The target was a YlbF family regulator from Eubacteriales.

Target sequence: MNEIKDCIDALLAAVQNSEEYQEFMKYKALVEQDPGLMERVNAFRANNFRLQNEANRDELFRVTEQLNRESRELRSDPLVNAFLDAELALCKLMQRICKSLTEGIELDVPEL

Starting minibinder sequence: NGLIKAQIPVLILVLLEAERQGKPEEAEMARKLIRMGKKIAEALEEAEKEGPERVKQLDFPLFNWTRQGMKFIVEFLKNLN

Predicted starting complex, target first:
């Protein structure tokens, strides 16, 4: 038995049992039951990503005002608000795992 | 923010693997996400000097980047040999 594999399996189980994962899966399923709603969420995501990618550092503050307004409008639907919050929480959990691994291993990563 | 410190190095590793596997579309997405993360990090450093209200103005860009970056990393790893 590979000790590392056993730890990975345990970590995966812990993530799948976490409130973050369970909340995300619940709201994802609810939003997916309404295809028009999911389309609106995905359009919002694509537009926000495009605007953010195109903006330089100073433009980020101006673009943020527009994005915050659009976000508030979309999040007026309580289901969408809960889905987006749950998704971010799960992403942050995953990032904490990545942080622990990448910092603990001291792997050299080239600067780009 | 410590999350930027963790996500950018992972994105760089994904970029290198995408290039090694000859996956130009994944490599380009990784580059976009790295550049976006660096822009947010620079903006956060500047905003911290100005105060907490300025930092809050970057919450949504950071949120959006965090979500898209992690989603991309997960999808790339799912398709790794």
């Amino acid at each position: 038995m590979n000790e590392i594999k056993d730890c990975i399996d345990a970590l995966l189980a812990a993530v799948q049992n976490s409130e973050e994962y369970q909340e995300f899966m619940k709201y994802k399923a609810l939003v997916e039951q309404d295809p028009g709603l999911m389309e609106r969420v995905n359009a919002f995501r694509a537009n926000n990503f495009r605007l953010q990618n195109e903006a330089n550092r100073d433009e980020l503050f101006r673009v943020t005002e527009q994005l915050n307004r659009e976000s508030r409008e979309l999040r007026s639907d309580p289901l969408v608000n809960a889905f987006l919050d749950a998704e971010l929480a799960l992403c942050k959990l995953m990032q904490r795992i990545c942080k622990s691994l990448t910092e603990g291993i001291e792997l050299d990563v080239p600067e780009l | 923010n410590g999350l930027i410190k963790a996500q950018i190095p992972v994105l760089i590793l994904v970029l290198l693997e995408a290039e090694r596997q000859g996956k130009p579309e994944e490599a380009e997405m990784a580059r976009k996400l790295i550049r976006m993360g660096k822009k947010i990090a620079e903006a956060l450093e500047e905003a911290e000097k100005e105060g907490p209200e300025r930092v809050k103005q970057l919450d949504f860009p950071l949120f959006n980047w965090t979500r898209q970056g992690m989603k991309f990393i997960v999808e790339f790893l799912k398709n790794l040999n």

All structures were computed, and the effects on binding are predictions that have not been tested experimentally.

The first design substituted Q to N at position 68, in binder helix 3, where the glutamine lay against target F49. Predicted binding was essentially unchanged, and the starting sequence remained the baseline. The shorter amide still reached F49, which may explain the tolerance.

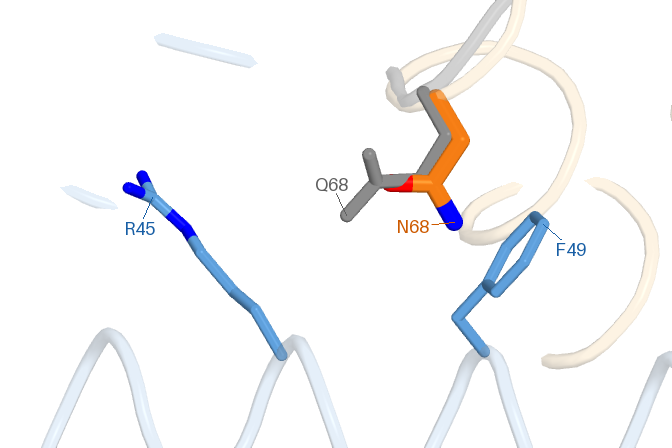
Q to N at position 68 beside target R45 and F49, with the old side chain in gray, the new one in orange and target residues in blue. In every panel, a dashed line is a polar contact in that particular model; the description keeps to bonds found in a majority of the models.

The second design combined K to L at position 39, in helix 2, with R to I at position 67, in helix 3. Binder K39 hydrogen-bonded to the backbone of target N53 and A55 and touched N56. Binder R67 contacted target C91 and formed a salt bridge with E87, but lay near the positive R45 and R75. The pair scored level with the baseline and was not kept. The leucine met target N56 and R57, and the isoleucine E87, L88 and C91. Lost polar bonds may have offset reduced charge repulsion.

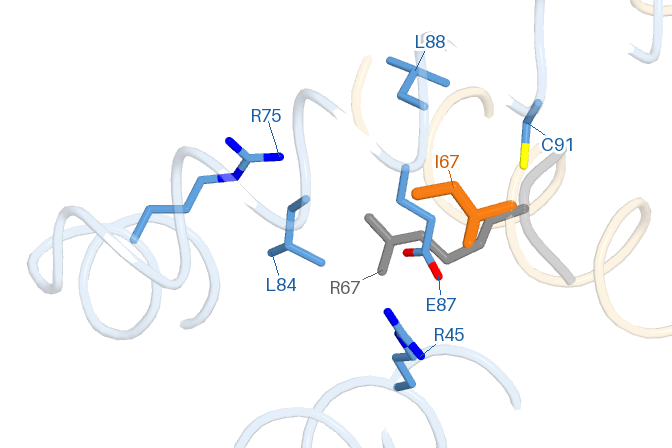
R to I at position 67, with target R45, R75, E87, L88 and C91.

M to H at position 70 replaced a helix 3 residue that rested on target C91, M94 and Q95. Predicted binding was weaker. The histidine could not be placed reliably, although a rigid, polar ring plausibly suited this patch less than flexible methionine.

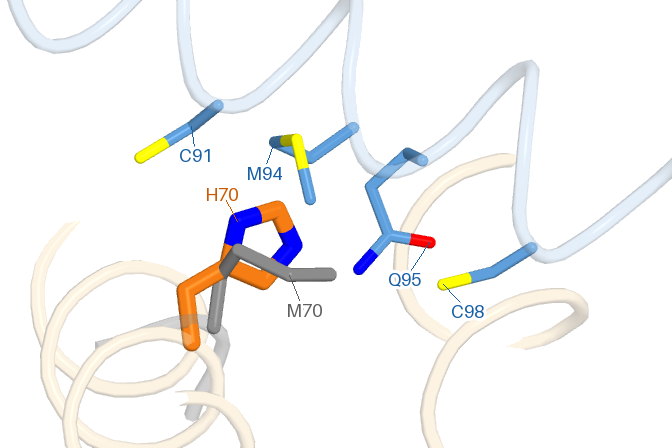
M to H at position 70, with target C91, M94, Q95 and C98.

R to V at position 54 and Q to V at position 68 altered helix 3 residues that touched target F61 and F49, respectively. Together they were predicted to be harmless but offered no gain. Each valine retained the aromatic partner, suggesting that neither contact required a long polar side chain.

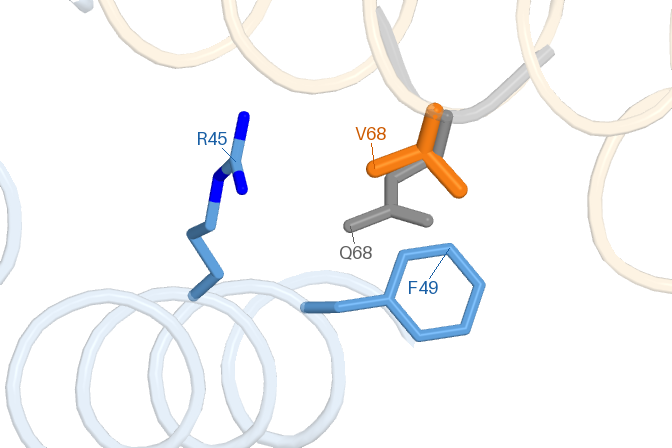
Q to V at position 68, with target R45 and F49.

The next design paired L to M at position 3, in helix 1, with F to M at position 63, in helix 3. The leucine had contacted target K92 and Q95, and the phenylalanine target L88. The design matched the baseline in silico and was set aside. Both methionines kept those partners, consistent with an even exchange of hydrophobic side chains.

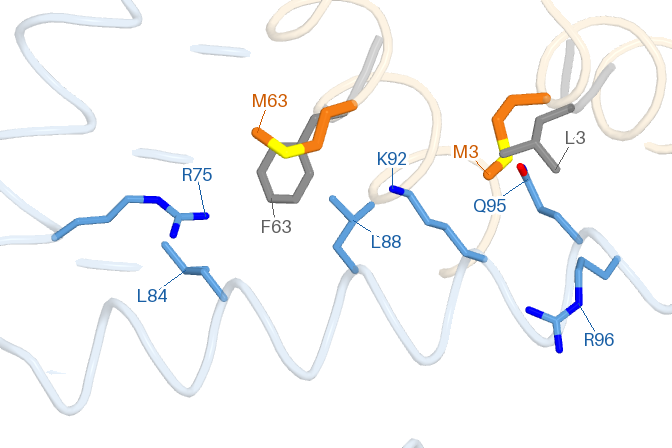
L to M at position 3 and F to M at position 63, with target L88, K92 and Q95.

A to S at position 6 accompanied N to D at position 64. Binder A6, in helix 1, touched target K99, while binder N64, in helix 3, hydrogen-bonded to target Q52. The pair was expected neither to help nor to hurt. Similar in size to the originals, the new residues preserved both interactions, although the backbone of binder P61 lost its bond to target Q52.

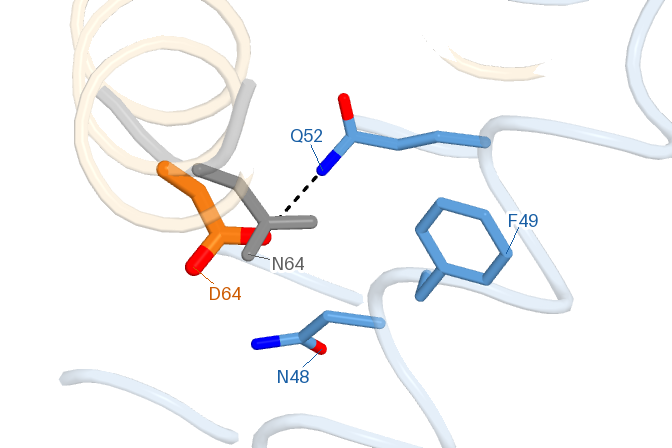
N to D at position 64, with target N48, F49 and Q52.

R to V at position 67 removed the arginine that paired with target E87 and sat near target R45 and R75. This design outperformed the starting sequence in silico and became the baseline. The valine nestled against target E87, L88 and C91, and binder K32 gained contacts with target F49 and N53. Compact nonpolar packing and reduced repulsion probably outweighed the lost salt bridge. Isoleucine had reached the same partners without a gain, perhaps because of its extra bulk or the accompanying substitution at position 39.

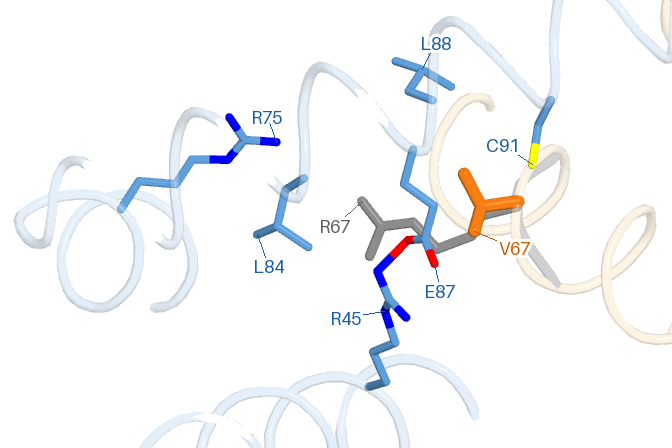
R to V at position 67, with target R45, R75, E87, L88 and C91.

P to H at position 61 changed a helix 3 residue that touched target T64 and bonded through its backbone to target Q52. Predicted binding stayed about the same, so proline was retained. The histidine hydrogen-bonded to target Q52, T64 and the backbone of L60, possibly repaying only the cost of removing water from those groups.

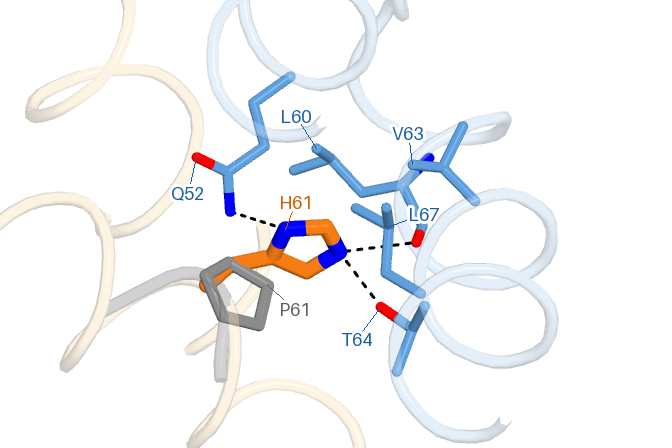
P to H at position 61, with target Q52, L60 and T64.

In helix 2, L to I at position 33 reshaped a side chain lying against target F49. The design scored below the baseline. Isoleucine still touched F49, but neighboring binder K32 no longer did. Branching nearer the backbone may have disturbed local packing, though contacts were also gained elsewhere and the cause remained uncertain.

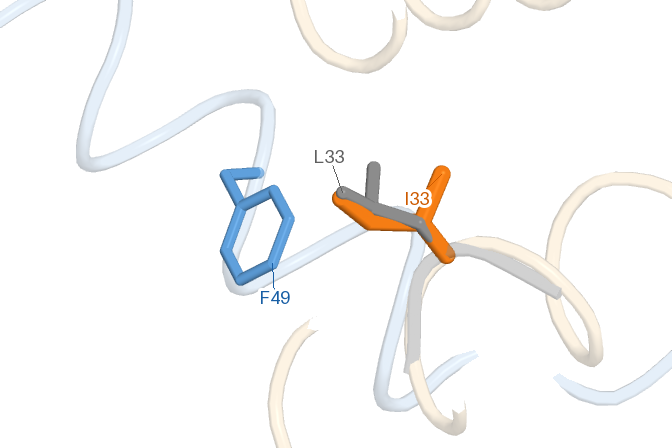
L to I at position 33, with target F49.

R to K at position 54 was combined with Q to M at position 68. The arginine had touched target F61, while the glutamine contacted target F49 and bonded to the backbone of R45. No appreciable change in binding was predicted, and the baseline stood. Lysine kept the F61 contact and methionine lay against R45 and F49, again suggesting two permissive binder positions.

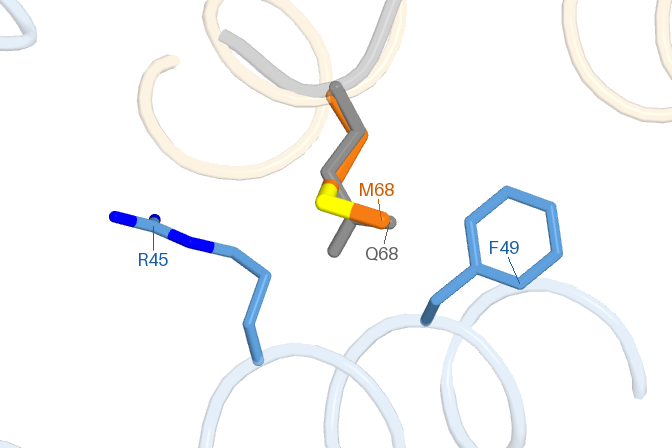
Q to M at position 68, with target R45 and F49.

Another design introduced L to F at position 3 and V to F at position 67. In the baseline, the leucine touched target Q95 and the valine target E87, L88 and C91. Predicted binding was much weaker. Binder F3 still met Q95, but binder F67 lay against target R45 and E87, having left L88 and C91. Binder Q7 and K39 also lost hydrogen bonds. The ring may have been too large for the valine's site, although neither substitution was examined alone.

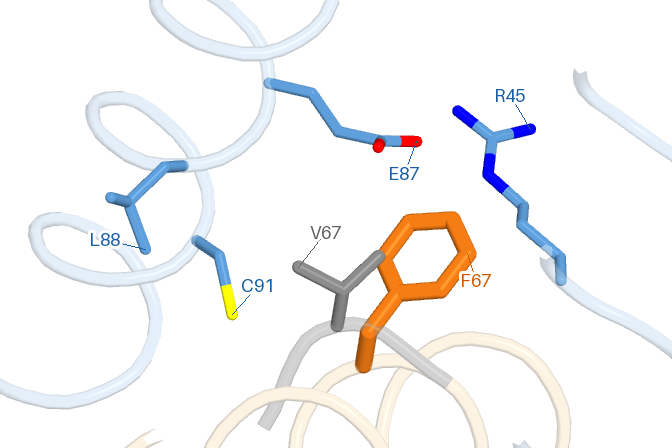
V to F at position 67, with target R45, E87, L88 and C91.

L to Q at position 13, in helix 1, and L to K at position 33 replaced leucines that contacted target V109 and F49, respectively. The design underperformed the baseline by a wide margin in silico. Neither new side chain could be modeled with confidence. Placing polar groups against hydrophobic partners was a likely cause, but their separate effects were unknown.

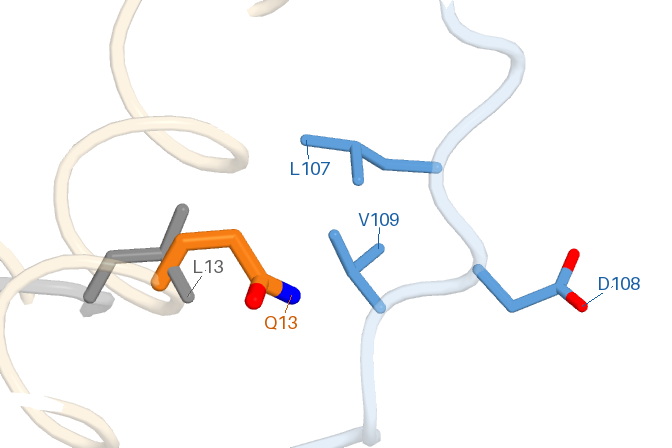
L to Q at position 13, with target L107, D108 and V109.

F to V at position 60 and N to E at position 64 lay one turn apart on helix 3. The phenylalanine had covered target F44, N48, L67 and S71, and the asparagine had bonded to target Q52. Predicted binding was much stronger, and both substitutions joined V67 in the baseline. Binder V60 contacted target L67, N68 and S71, while binder E64 took over F44 and N48 and formed a salt bridge with target R45. The smaller valine may have made room for glutamate, but neither could be credited individually.

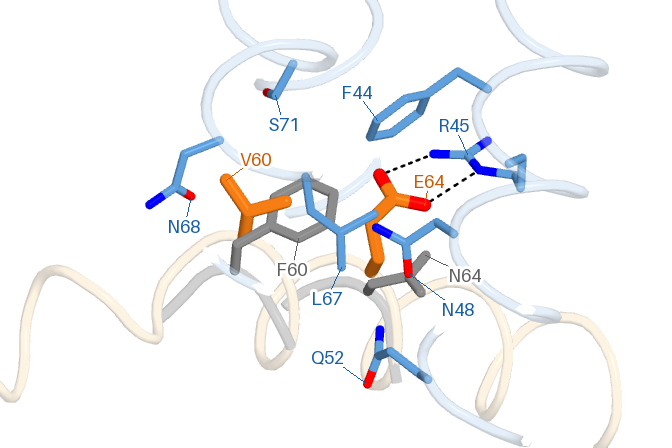
F to V at position 60 and N to E at position 64, with target F44, R45, N48, L67, N68 and S71.

E to D at position 64 was then paired with V to R at position 67. The glutamate had engaged target F44, R45 and N48, and the valine target E87, L88 and C91. The combination was predicted to be very harmful. Aspartate reached only N48, while arginine kept the valine's partners but approached target R75. The lost salt bridge and renewed repulsion could both have contributed.

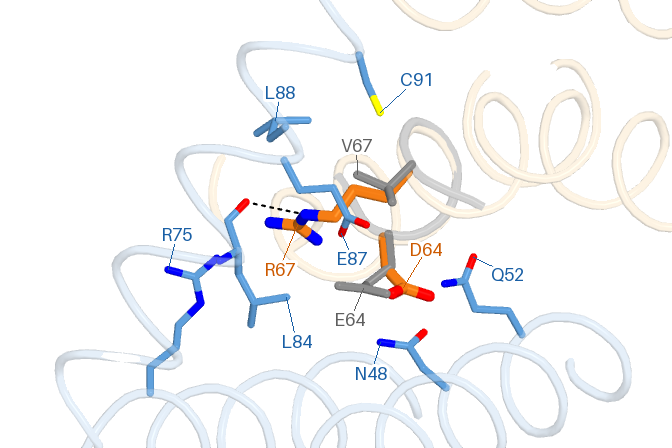
E to D at position 64 and V to R at position 67, with target N48, R75, E87, L88 and C91.

E to R at position 42 reversed the charge of a helix 2 residue that formed a salt bridge with target R57. The design scored about even with the baseline and was not adopted. The new arginine still lay against R57 despite their like charges, suggesting that the bridge contributed little.

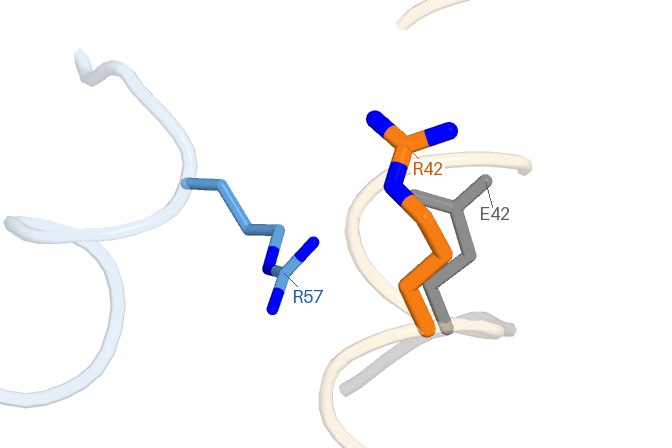
E to R at position 42, with target R57.

E to L at position 42 came with F to D at position 63. The glutamate had paired with target R57, and the phenylalanine had rested on target L88. Together the substitutions were expected to help, and both were kept. Each new residue retained its predecessor's partner, and binder R35 gained a hydrogen bond to target N53. Leucine may have suited the nonpolar stem of target R57, but the contacts did not clearly explain the gain or show which substitution supplied it.

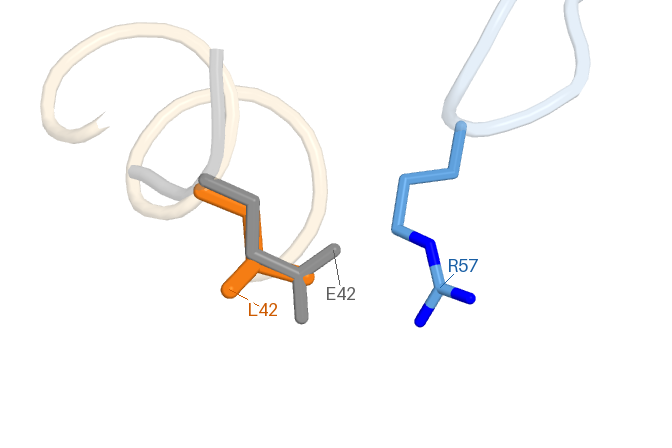
E to L at position 42, with target R57.

This design was the best overall and scored far above the starting sequence in silico. It differed from the start at binder L42, V60, D63, E64 and V67.

Final sequence: NGLIKAQIPVLILVLLEAERQGKPEEAEMARKLIRMGKKIALALEEAEKEGPERVKQLDVPLDEWTVQGMKFIVEFLKNLN

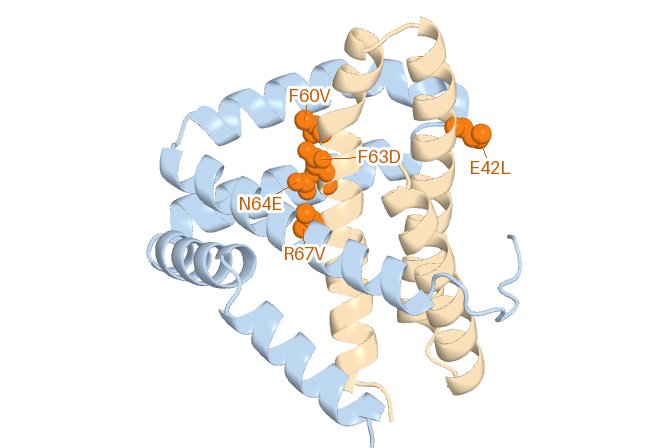
The final complex, with the target in pale blue, the binder in pale orange and side chains that differ from the start as orange spheres.

Overall, the predictions favored a binder whose helix 3 placed a compact nonpolar residue at position 67 against target L88 and C91, and methionine at 70 against target C91, M94 and Q95. They also favored valine at 60 together with glutamate at 64, which was long enough to reach target R45. Hydrophobic contacts extended the modeled interface, with binder M29, L33 and M36 around target F49, and binder P9, I12, L13 and L16 along the target loop containing V109 and P110. Leucine at 42 and aspartate at 63 were favored as a pair, while binder positions 54 and 68 accepted varied side chains.

The predictions disfavored arginine at binder position 67, histidine at 70 and isoleucine at 33. They weighed most heavily against three combinations: phenylalanines at 3 and 67, polar residues at 13 and 33, and a shorter acid at 64 with arginine at 67.